The target was human complement component C8 gamma chain: QKPQRPRRPASPISTIQPKANFDAQQFAGTWLLVAVGSACRFLQEQGHRAEATTLHVAPQGTAMAVSTFRKLDGICWQVRQLYGDTGVLGRFLLQARDARGAVHVVVAETDYQSFAVLYLERAGQLSVKLYARSLPVSDSVLSGFEQRVQEAHLTEDQIFYFPKYGFCEAADQFHVLDEVRR

The starting binder was a nanobody, numbered sequentially along its chain: QVQLVESGGGLVQPGGSLRLSCAASGFTNDMDKYTWVRQAPGKGPEWIAVINIGKPSDRTDSTKGRFTISRDNAKNTLYLQMTSLKPEDTALYYCAKLESLRYDFVWYYRGPGTQVTVSS

Predicted complex (target, then binder):
């Protein structure tokens, strides 16, 4: 028998293909956040207050230990997360730690050496992020990212470009938000 | 809609004690990553203490051993117990909620603060 209609569609991130043969060892190390495409109301309301953000990736078995560093009022904070294995290379899951729900992550495009495009989804809301090893990024990388944002049904006014100055990569033990605990 | 409202500030003599309260509303079952911050006139903010899921953690050297953070989850209320107060503790004290997973965007919500003045 034919499937009935209407059906709730599969999550938007399920249609995003991960980087072919994703290699976490090559992906490891430091990335700088360049831009985020998102319809999130928090970003619409508060994106002007964004701080320069550094991502550090360390493979941990089939998972990735991921730390995000950014300043709040001049003080570097670290958020430690575990991108959990899903059984599909390049597709990860951040387990729900509270009522905000789990986050699905796909590393969709990267050359490992200069840029990476990641998709994230929580509660059906898809976001697209551009990371770079160093700044500035090339016009071709930016154009490719913007095209992926448009393909994700986001508009150009939903793209938030992050600061190019003020990065930090170390936080003391008093400024760590640990999301890794089991 | 998120709201944080501090209370309990006032004038106190050196060596005295105060207990500050922060009533939180608009958060859904998410009482972790709360902190107290103070700001004296002409100075930058100073992060005093953080509470992570039932355990107090971060403290600064300037307040070490004198301030204790706690919470009452049933009332969505955060507390700061201050003892052995010094004139240099004079500041606007406010509580803040850190949002660590909102799209890799760490941010905080804060209240208007409560004034603590330590003078003889």
């Amino acid at each position: 028998q034919k499937p009935q209609r209407p059906r709730r569609p599969a999550s938007p991130i399920s249609t995003i293909q991960p980087k072919a043969n994703f290699d976490a060892q090559q992906f490891a190390g430091t990335w700088l956040l360049v831009a985020v495409g998102s319809a999130c109301r928090f970003l619409q309301e508060q994106g002007h207050r964004a701080e320069a953000t550094t991502l550090h990736v360390a493979p941990q078995g089939t998972a990735m230990a991921v730390s995000t560093f950014r300043k709040l009022d001049g003080i570097c904070w670290q958020v430690r997360q575990l991108y959990g294995d899903t059984g599909v290379l390049g597709r990860f899951l951040l387990q729900a730690r509270d009522a905000r729900g789990a986050v699905h992550v796909v590393v969709a495009e990267t050359d490992y050496q200069s840029f990476a495009v990641l998709y994230l989804e929580r509660a059906g809301q898809l976001s697209v992020k551009l990371y770079a090893r160093s700044l500035p990024v090339s016009d071709s990388v930016l154009s490719g990212f913007e095209q992926r944002v448009q393909e994700a049904h986001l508009t150009e006014d939903q793209i938030f470009y992050f600061p190019k100055y003020g990065f930090c990569e170390a936080a003391d033990q008093f400024h760590v938000l640990d999301e890794v605990r089991r | 809609q998120v709201q944080l409202v501090e209370s309990g500030g006032g004038l106190v003599q050196p060596g005295g004690s105060l207990r500050l309260s922060c009533a939180a509303s608009g958060f859904t079952n998410d009482m972790d990553k709360y902190t107290w911050v103070r700001q004296a006139p002409g100075k930058g903010p100073e992060w005093i203490a953080v509470i992570n899921i039932g355990k107090p953690s971060d403290r600064t050297d300037s307040t070490k051993g004198r301030f204790t953070i706690s919470r009452d989850n049933a009332k969505n209320t955060l507390y700061l117990q201050m003892t052995s107060l010094k004139p240099e503790d004079t500041a606007l004290y406010y509580c803040a909620k850190l949002e660590s997973l909102r799209y890799d965007f760490v941010w905080y919500y804060r209240g208007p603060g409560t004034q603590v003045t330590v003078s003889s």

All structures here were modeled, and the binding outcomes are predictions drawn from them, not measurements.

## Candidate 1: positions 105 and 106

Two substitutions were made in the binder's CDR3: phenylalanine 105 to leucine and valine 106 to phenylalanine. The starting design, which served as the first template, could not be placed reliably on the target, so neither old residue had assignable contacts.

The score rated the two designs about equal, and the template stayed. The candidate also lacked a dependable pose, leaving no contacts to interpret.

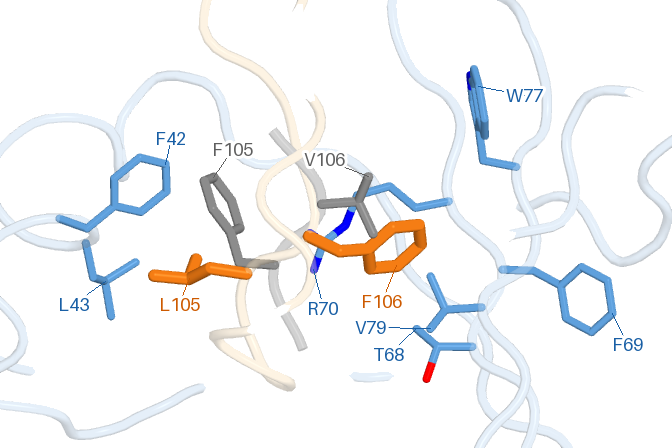
Phenylalanine 105 to leucine and valine 106 to phenylalanine, with old side chains gray, new ones orange, and target residues including Phe42, Arg70 and Trp77 blue. The close-ups each come from a single predicted structure, whose polar contacts are dashed; the discussion ignores those that don't recur across predictions.

## Candidate 2: positions 50 and 102

This candidate changed valine 50 to leucine in CDR2 and arginine 102 to phenylalanine in CDR3, again with no trustworthy contacts for the old residues.

It was far superior by the score and became the template. The binder now had a defined pose, with Leu50 against target Leu177 and Phe102 against target Leu120. Both contacts were hydrophobic, so burying more nonpolar surface probably helped, although the credit could not be divided between the substitutions.

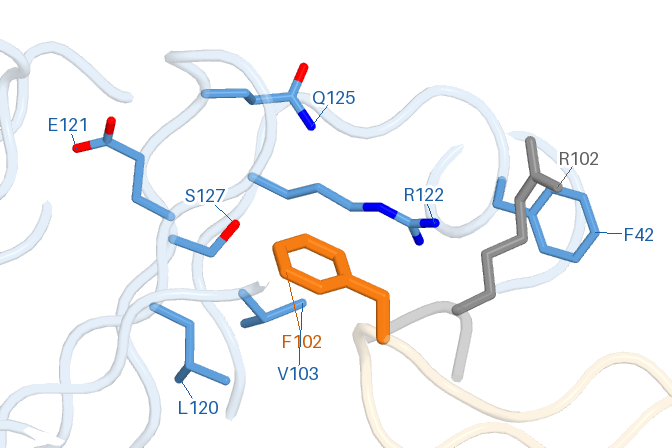
Arginine 102 to phenylalanine, shown with target Val103, Leu120 and Arg122.

## Candidate 3: positions 53 and 107

The substitutions were isoleucine 53 to threonine in CDR2 and tryptophan 107 to arginine in CDR3. Ile53 had only grazed target Arg97, while Trp107 had rested on target Phe42.

By the score, the result was inferior to the template. Thr53 found no consistent partner, and Arg107 still lay against target Phe42. The binder shifted, gaining a salt bridge from its Arg59 to target Asp172 but losing the packing of framework Trp47 on target Leu72 and Trp77. Arginine may have been a poorer match than an indole ring for the nonpolar Phe42.

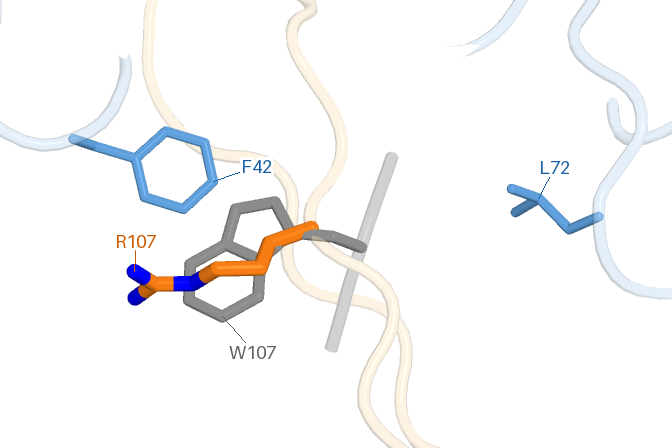
Tryptophan 107 to arginine, with target Phe42 and Leu72.

## Candidate 4: positions 33 and 105

Lysine 33 to tyrosine, in CDR1, was paired with phenylalanine 105 to leucine. Lys33 had touched target Leu177 and formed a salt bridge with Glu179, and Phe105 had sat among target Leu43, Ala50 and Phe162.

This pair proved inferior by the score and was dropped. In a shifted pose, Tyr33 touched target Leu177 and hydrogen-bonded to Arg97, but the salt bridge was gone. Leu105 merely brushed target Thr53, Arg70 and Phe162, suggesting that it filled the space less well than the larger ring.

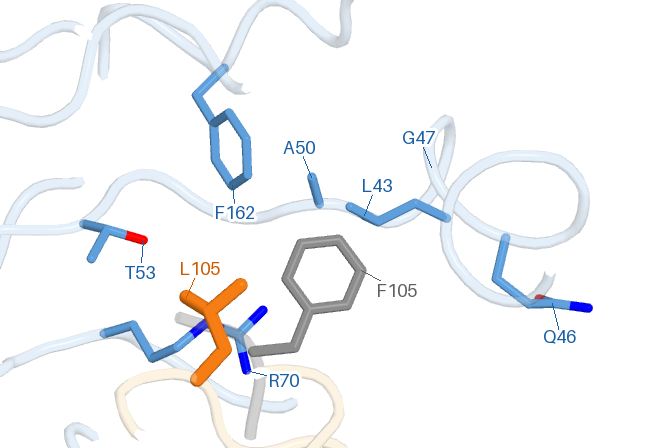
Phenylalanine 105 to leucine, with target Leu43, Ala50 and Phe162.

## Candidate 5: positions 101 and 105

CDR3 received leucine 101 to arginine and phenylalanine 105 to glutamate. Leu101 had made no lasting contact, whereas Phe105 had occupied the target's hydrophobic Leu43, Ala50 and Phe162 patch.

The candidate was probably inferior by the score, so the template was kept. Glu105 formed salt bridges with target Arg70 and Lys129. Arg101 formed one with target Asp98, but also came near the like charges of Arg97 and Arg100. The pose moved, and binder Leu50 and Asn52 left target Leu177. The new ion pairs may not have paid for the repulsion and lost packing.

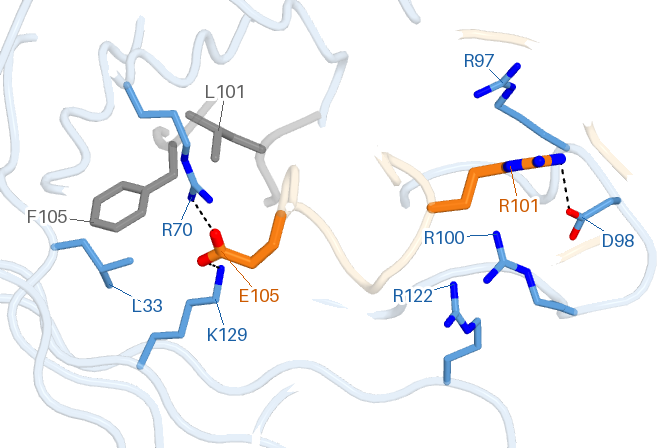
Leucine 101 to arginine and phenylalanine 105 to glutamate, with the old binder overlaid on the new pose near target Arg70, Asp98 and Lys129.

## Candidate 6: positions 102 and 105

Here the changes were phenylalanine 102 to asparagine and phenylalanine 105 to threonine. The first ring had contacted target Leu120, and the second target Leu43, Ala50 and Phe162.

The template remained superior by the score. The binder repositioned, with Asn102 hydrogen-bonding to target Arg122 and Thr105 making only glancing contacts. Trading two rings for small polar groups likely cost buried surface, though neither substitution was tested alone.

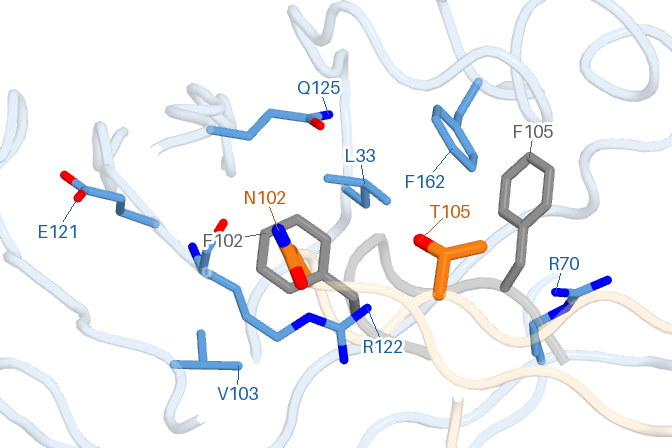
Phenylalanine 102 to asparagine and phenylalanine 105 to threonine, with target Arg70, Arg122 and Phe162.

## Candidate 7: positions 55 and 107

Lysine 55 to glycine, in CDR2, came with tryptophan 107 to lysine. Lys55 had hydrogen-bonded to the backbone of target Val176 and leaned on Asp178, while Trp107 had touched target Phe42.

The outcome was inferior by the score. Gly55 scarcely reached target Arg182, and Lys107 kept the Phe42 contact. Nearby, binder Phe105 lost target Phe162 and binder Tyr108 lost target Leu72. The tryptophan may have supported its CDR3 neighbors, but the missing Lys55 hydrogen bond could also have mattered.

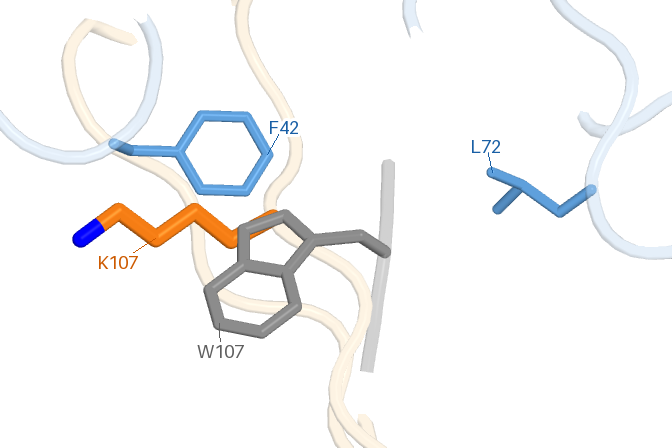
Tryptophan 107 to lysine, with target Phe42 and Leu72.

## Candidate 8: positions 58 and 101

This candidate combined aspartate 58 to methionine in CDR2 with leucine 101 to glutamine. Asp58 had lain against target Phe174, and Leu101 had lacked a regular partner.

It was roughly level with the template by the score and was not carried forward. Met58 only skimmed target Phe174, while Gln101 settled against target Arg100. As the pose shifted, binder Asp30 gained a salt bridge to target Arg181 and binder Lys33 lost its bridge to Glu179, so gains and losses may have canceled.

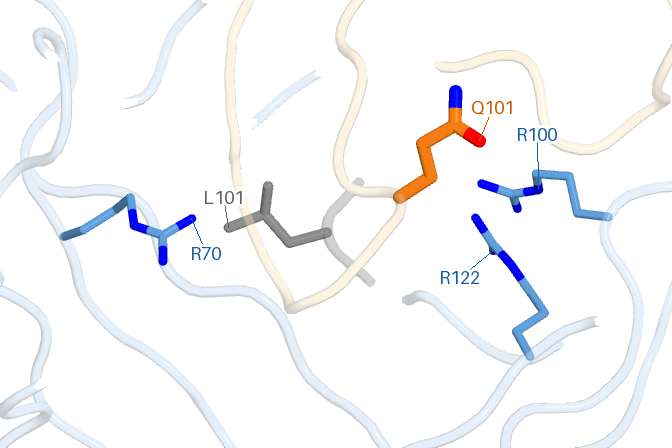
Leucine 101 to glutamine, with target Arg70, Arg100 and Arg122.

## Candidate 9: positions 102 and 107

The substitutions were phenylalanine 102 to glycine and tryptophan 107 to arginine. The old rings had touched target Leu120 and Phe42, respectively.

The score placed this candidate as inferior. Arg107 stayed on target Phe42, but Gly102, with no side chain, made only faint contacts. In the altered pose, binder Asp104 lost its backbone hydrogen bond to target Arg70. Reduced packing and a more flexible CDR3 were plausible causes.

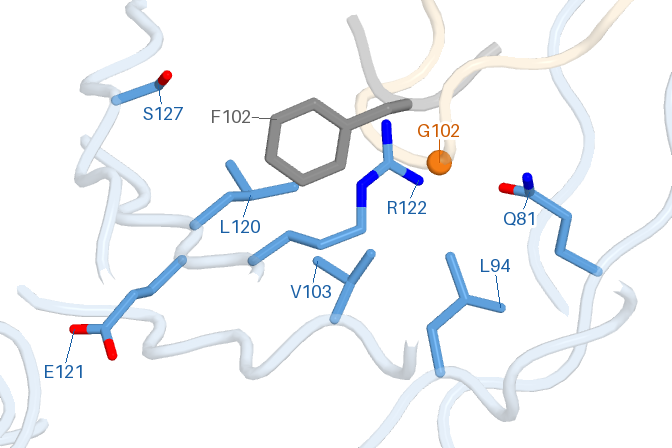
Phenylalanine 102 to glycine, with target Val103, Leu120 and Arg122.

## Candidate 10: positions 108 and 109

Toward the end of CDR3, the changes were tyrosine 108 to asparagine and tyrosine 109 to methionine. Tyr108 had packed against target Leu72 and Asp73, hydrogen-bonding to the latter, and Tyr109 had touched target Phe42.

This design was far inferior by the score. It could no longer be positioned with confidence, so there were no new contacts to explain the drop. The tyrosines may have both anchored the loop and maintained its shape.

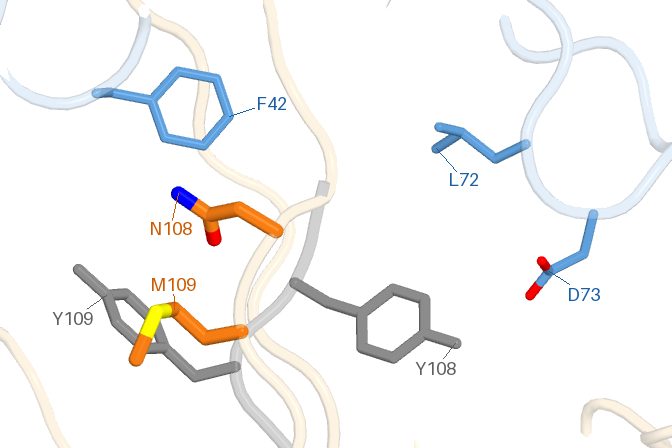
Tyrosine 108 to asparagine and tyrosine 109 to methionine, with target Phe42, Leu72 and Asp73.

## Candidate 11: positions 53 and 57

CDR2 received isoleucine 53 to asparagine and serine 57 to aspartate. Ile53 had made slight contact with target Arg97, and Ser57 had held no stable contact.

By the score, the candidate was far superior, and it became the template. Asn53 hydrogen-bonded to the side chain and backbone of target Asp178, as well as to Arg97 and, through its own backbone, Arg182. Asp57 hydrogen-bonded to target Gln173 and packed against Phe174. The pose shifted, bringing binder Trp47 and Leu50 onto Phe174 too.

Two nearly idle positions now engaged the target's C-terminal stretch, which likely explained the gain. Asparagine's amide can both donate and accept hydrogen bonds, and it reaches farther than the threonine hydroxyl tried earlier.

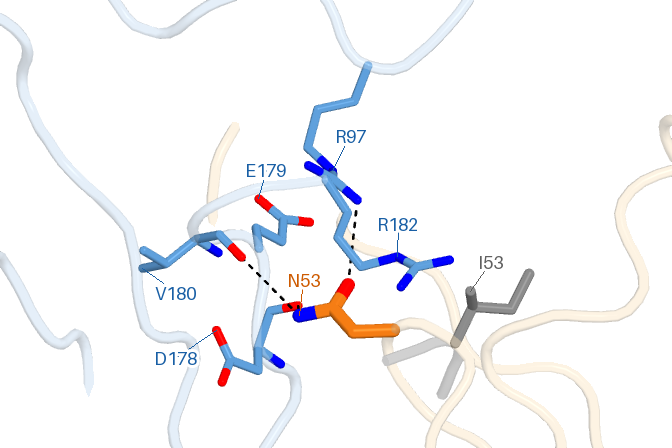
Isoleucine 53 to asparagine, with target Arg97, Asp178 and Arg182.

## Candidate 12: position 99

The sole substitution was glutamate 99 to phenylalanine in CDR3. In the current template, Glu99 had only brushed target Arg100 and Leu177.

Superior by the score, this candidate took over as the template. Phe99 itself hardly touched target Leu177, so its direct contacts did not explain the gain. The effect may have been indirect: binder Val106 now packed against Leu177, and binder Lys33 no longer sat near the like charge of target Arg97.

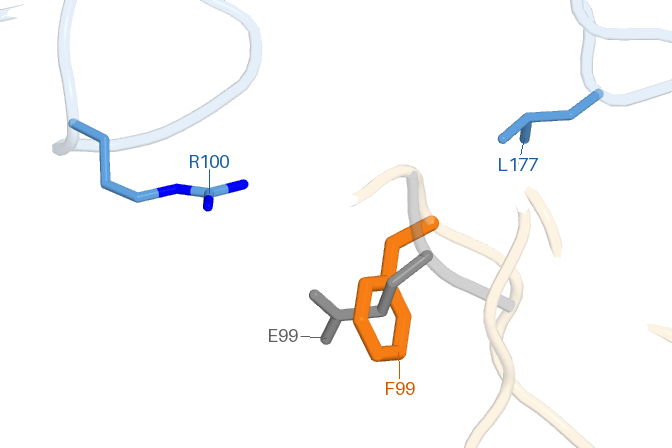
Glutamate 99 to phenylalanine, with target Arg100 and Leu177.

## Candidate 13: positions 53 and 104

Asparagine 53 to arginine was combined with aspartate 104 to glutamate in CDR3. Asn53 had hydrogen-bonded to target Asp178. Asp104 had touched target Thr68, formed salt bridges with Arg70 and Lys129, and made a backbone hydrogen bond to Arg70.

The pair came out far inferior by the score, and no reliable pose remained. Both sites may have required short side chains, since even one extra methylene can misalign a polar network, but either substitution could have been responsible.

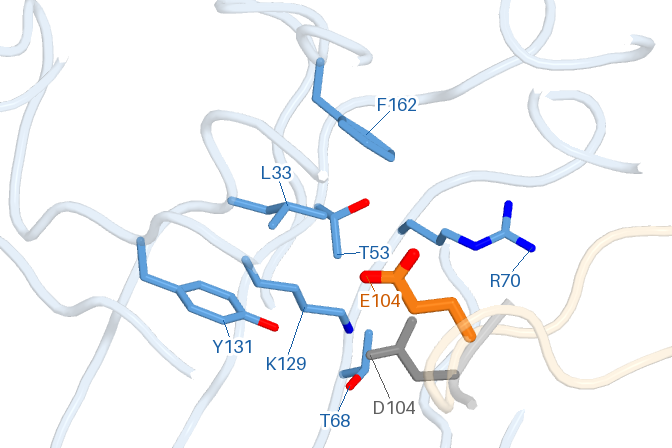
Aspartate 104 to glutamate, with target Thr68, Arg70 and Lys129.

## Candidate 14: positions 102 and 103

The CDR3 changes were phenylalanine 102 to aspartate and tyrosine 103 to phenylalanine. By now Phe102 lay among target Val36, Ser38, Cys40, Leu43, Ser127 and Lys129. Tyr103 had packed against target Val103, Leu120 and Arg122, with a backbone hydrogen bond to Gln81.

Neither design was clearly superior by the score, so the template stood. Asp102 hydrogen-bonded to target Ser38 and Ser127 and formed a salt bridge with Lys129, although binder Asp104 lost its bridge to target Arg70. Phe103 retained the tyrosine's contacts. In this partly polar pocket, well-placed polar bonds apparently could stand in for the ring at 102.

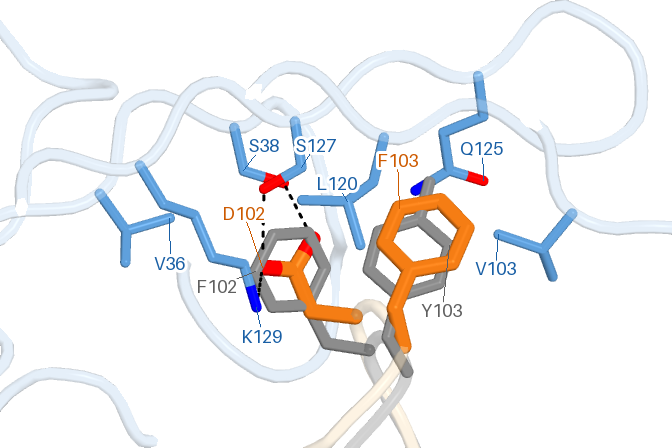
Phenylalanine 102 to aspartate and tyrosine 103 to phenylalanine, with target Ser38, Leu120, Ser127 and Lys129.

## Candidate 15: positions 101 and 106

This candidate carried leucine 101 to isoleucine and valine 106 to phenylalanine. In the template, Leu101 had rested on target Phe42, and Val106 on target Trp77 and Leu177.

It was inferior by the score, and by a wide margin. Ile101 made only marginal contacts, while Phe106 lay against target Phe42, Ala50 and Arg70 instead. The binder moved, and its Leu50 lost target Phe174. The ring may have been too bulky for the valine's site.

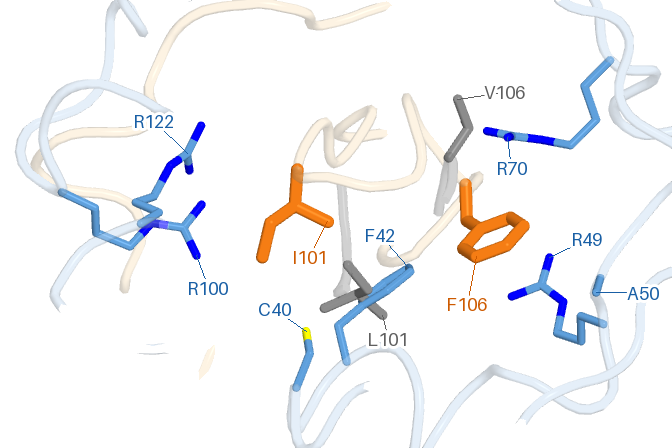
Leucine 101 to isoleucine and valine 106 to phenylalanine, with the old binder overlaid on the new pose near target Phe42, Ala50 and Arg70.

## Candidate 16: positions 102 and 106

Phenylalanine 102 to glycine accompanied valine 106 to tryptophan. Phe102 had filled the pocket around target Val36, Leu43 and Lys129, and Val106 had contacted target Trp77 and Leu177.

The template was far superior by the score and was retained. Gly102 just grazed target Arg122. Trp106 packed against target Val79 and Glu179 and made a backbone hydrogen bond to Arg70, but the pose changed, pulling binder Leu50 and Asp57 off target Phe174. Emptying one site while crowding another probably displaced the binder.

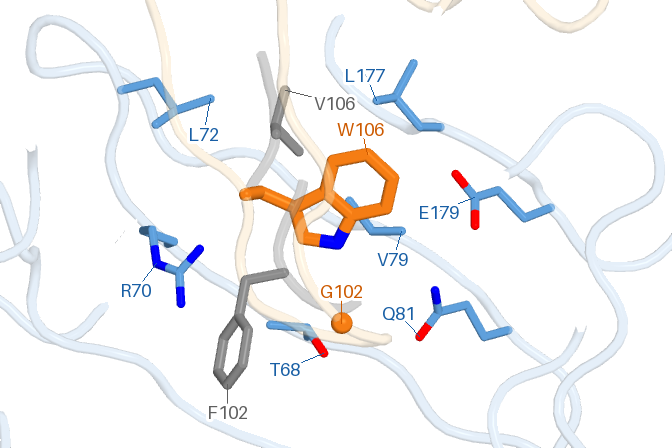
Phenylalanine 102 to glycine and valine 106 to tryptophan, with target Arg70, Val79, Leu177 and Glu179.

## What the predictions favored

Candidate 12 was the best design overall, far superior to the start by the score and with a confidently modeled interface. It differed from the start by Leu50, Asn53, Asp57, Phe99 and Phe102.

Its sequence was: QVQLVESGGGLVQPGGSLRLSCAASGFTNDMDKYTWVRQAPGKGPEWIALINNGKPDDRTDSTKGRFTISRDNAKNTLYLQMTSLKPEDTALYYCAKLFSLFYDFVWYYRGPGTQVTVSS

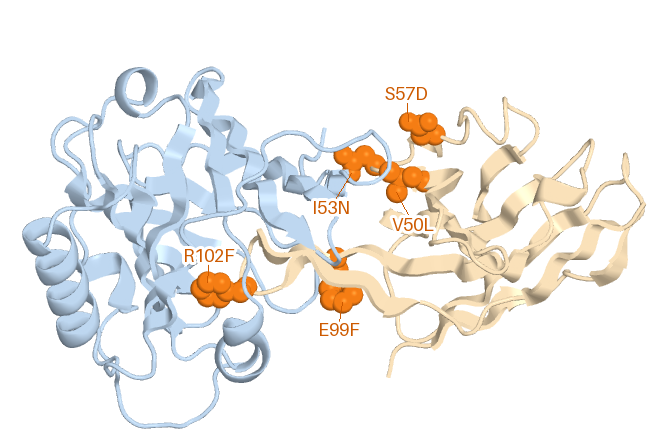
The whole final complex, with the target pale blue, the binder pale orange, and side chains that differ from the start as orange spheres.

The predictions favored a binder that held two regions of the target. Along the target's C-terminal stretch, they favored short polar residues at binder positions 52, 53 and 57, with the two asparagines hydrogen-bonding to target Asp178. Beside them, the nonpolar binder residues Trp47 and Leu50 covered target Phe174.

In CDR3, the preferred pattern was a short acid, Asp104, paired with target Arg70 and Lys129 and flanked by rings at 103 and 105. Position 102 accepted phenylalanine or, alongside Phe103, a hydrogen-bonding aspartate. Compact Val106 suited target Trp77 and Leu177, while aromatics at 107 and 108 met target Phe42 and Leu72. Phenylalanine was preferred over glutamate at 99, the only substitution tested alone.

The changes to avoid were all seen in pairs, so individual blame remained uncertain. The predictions disfavored designs with glycine or asparagine at 102, no ring at 105, a bulky ring at 106 or a positive charge at 107. They also strongly disfavored lengthening the side chains at 53 and 104 together, or replacing both tyrosines at 108 and 109.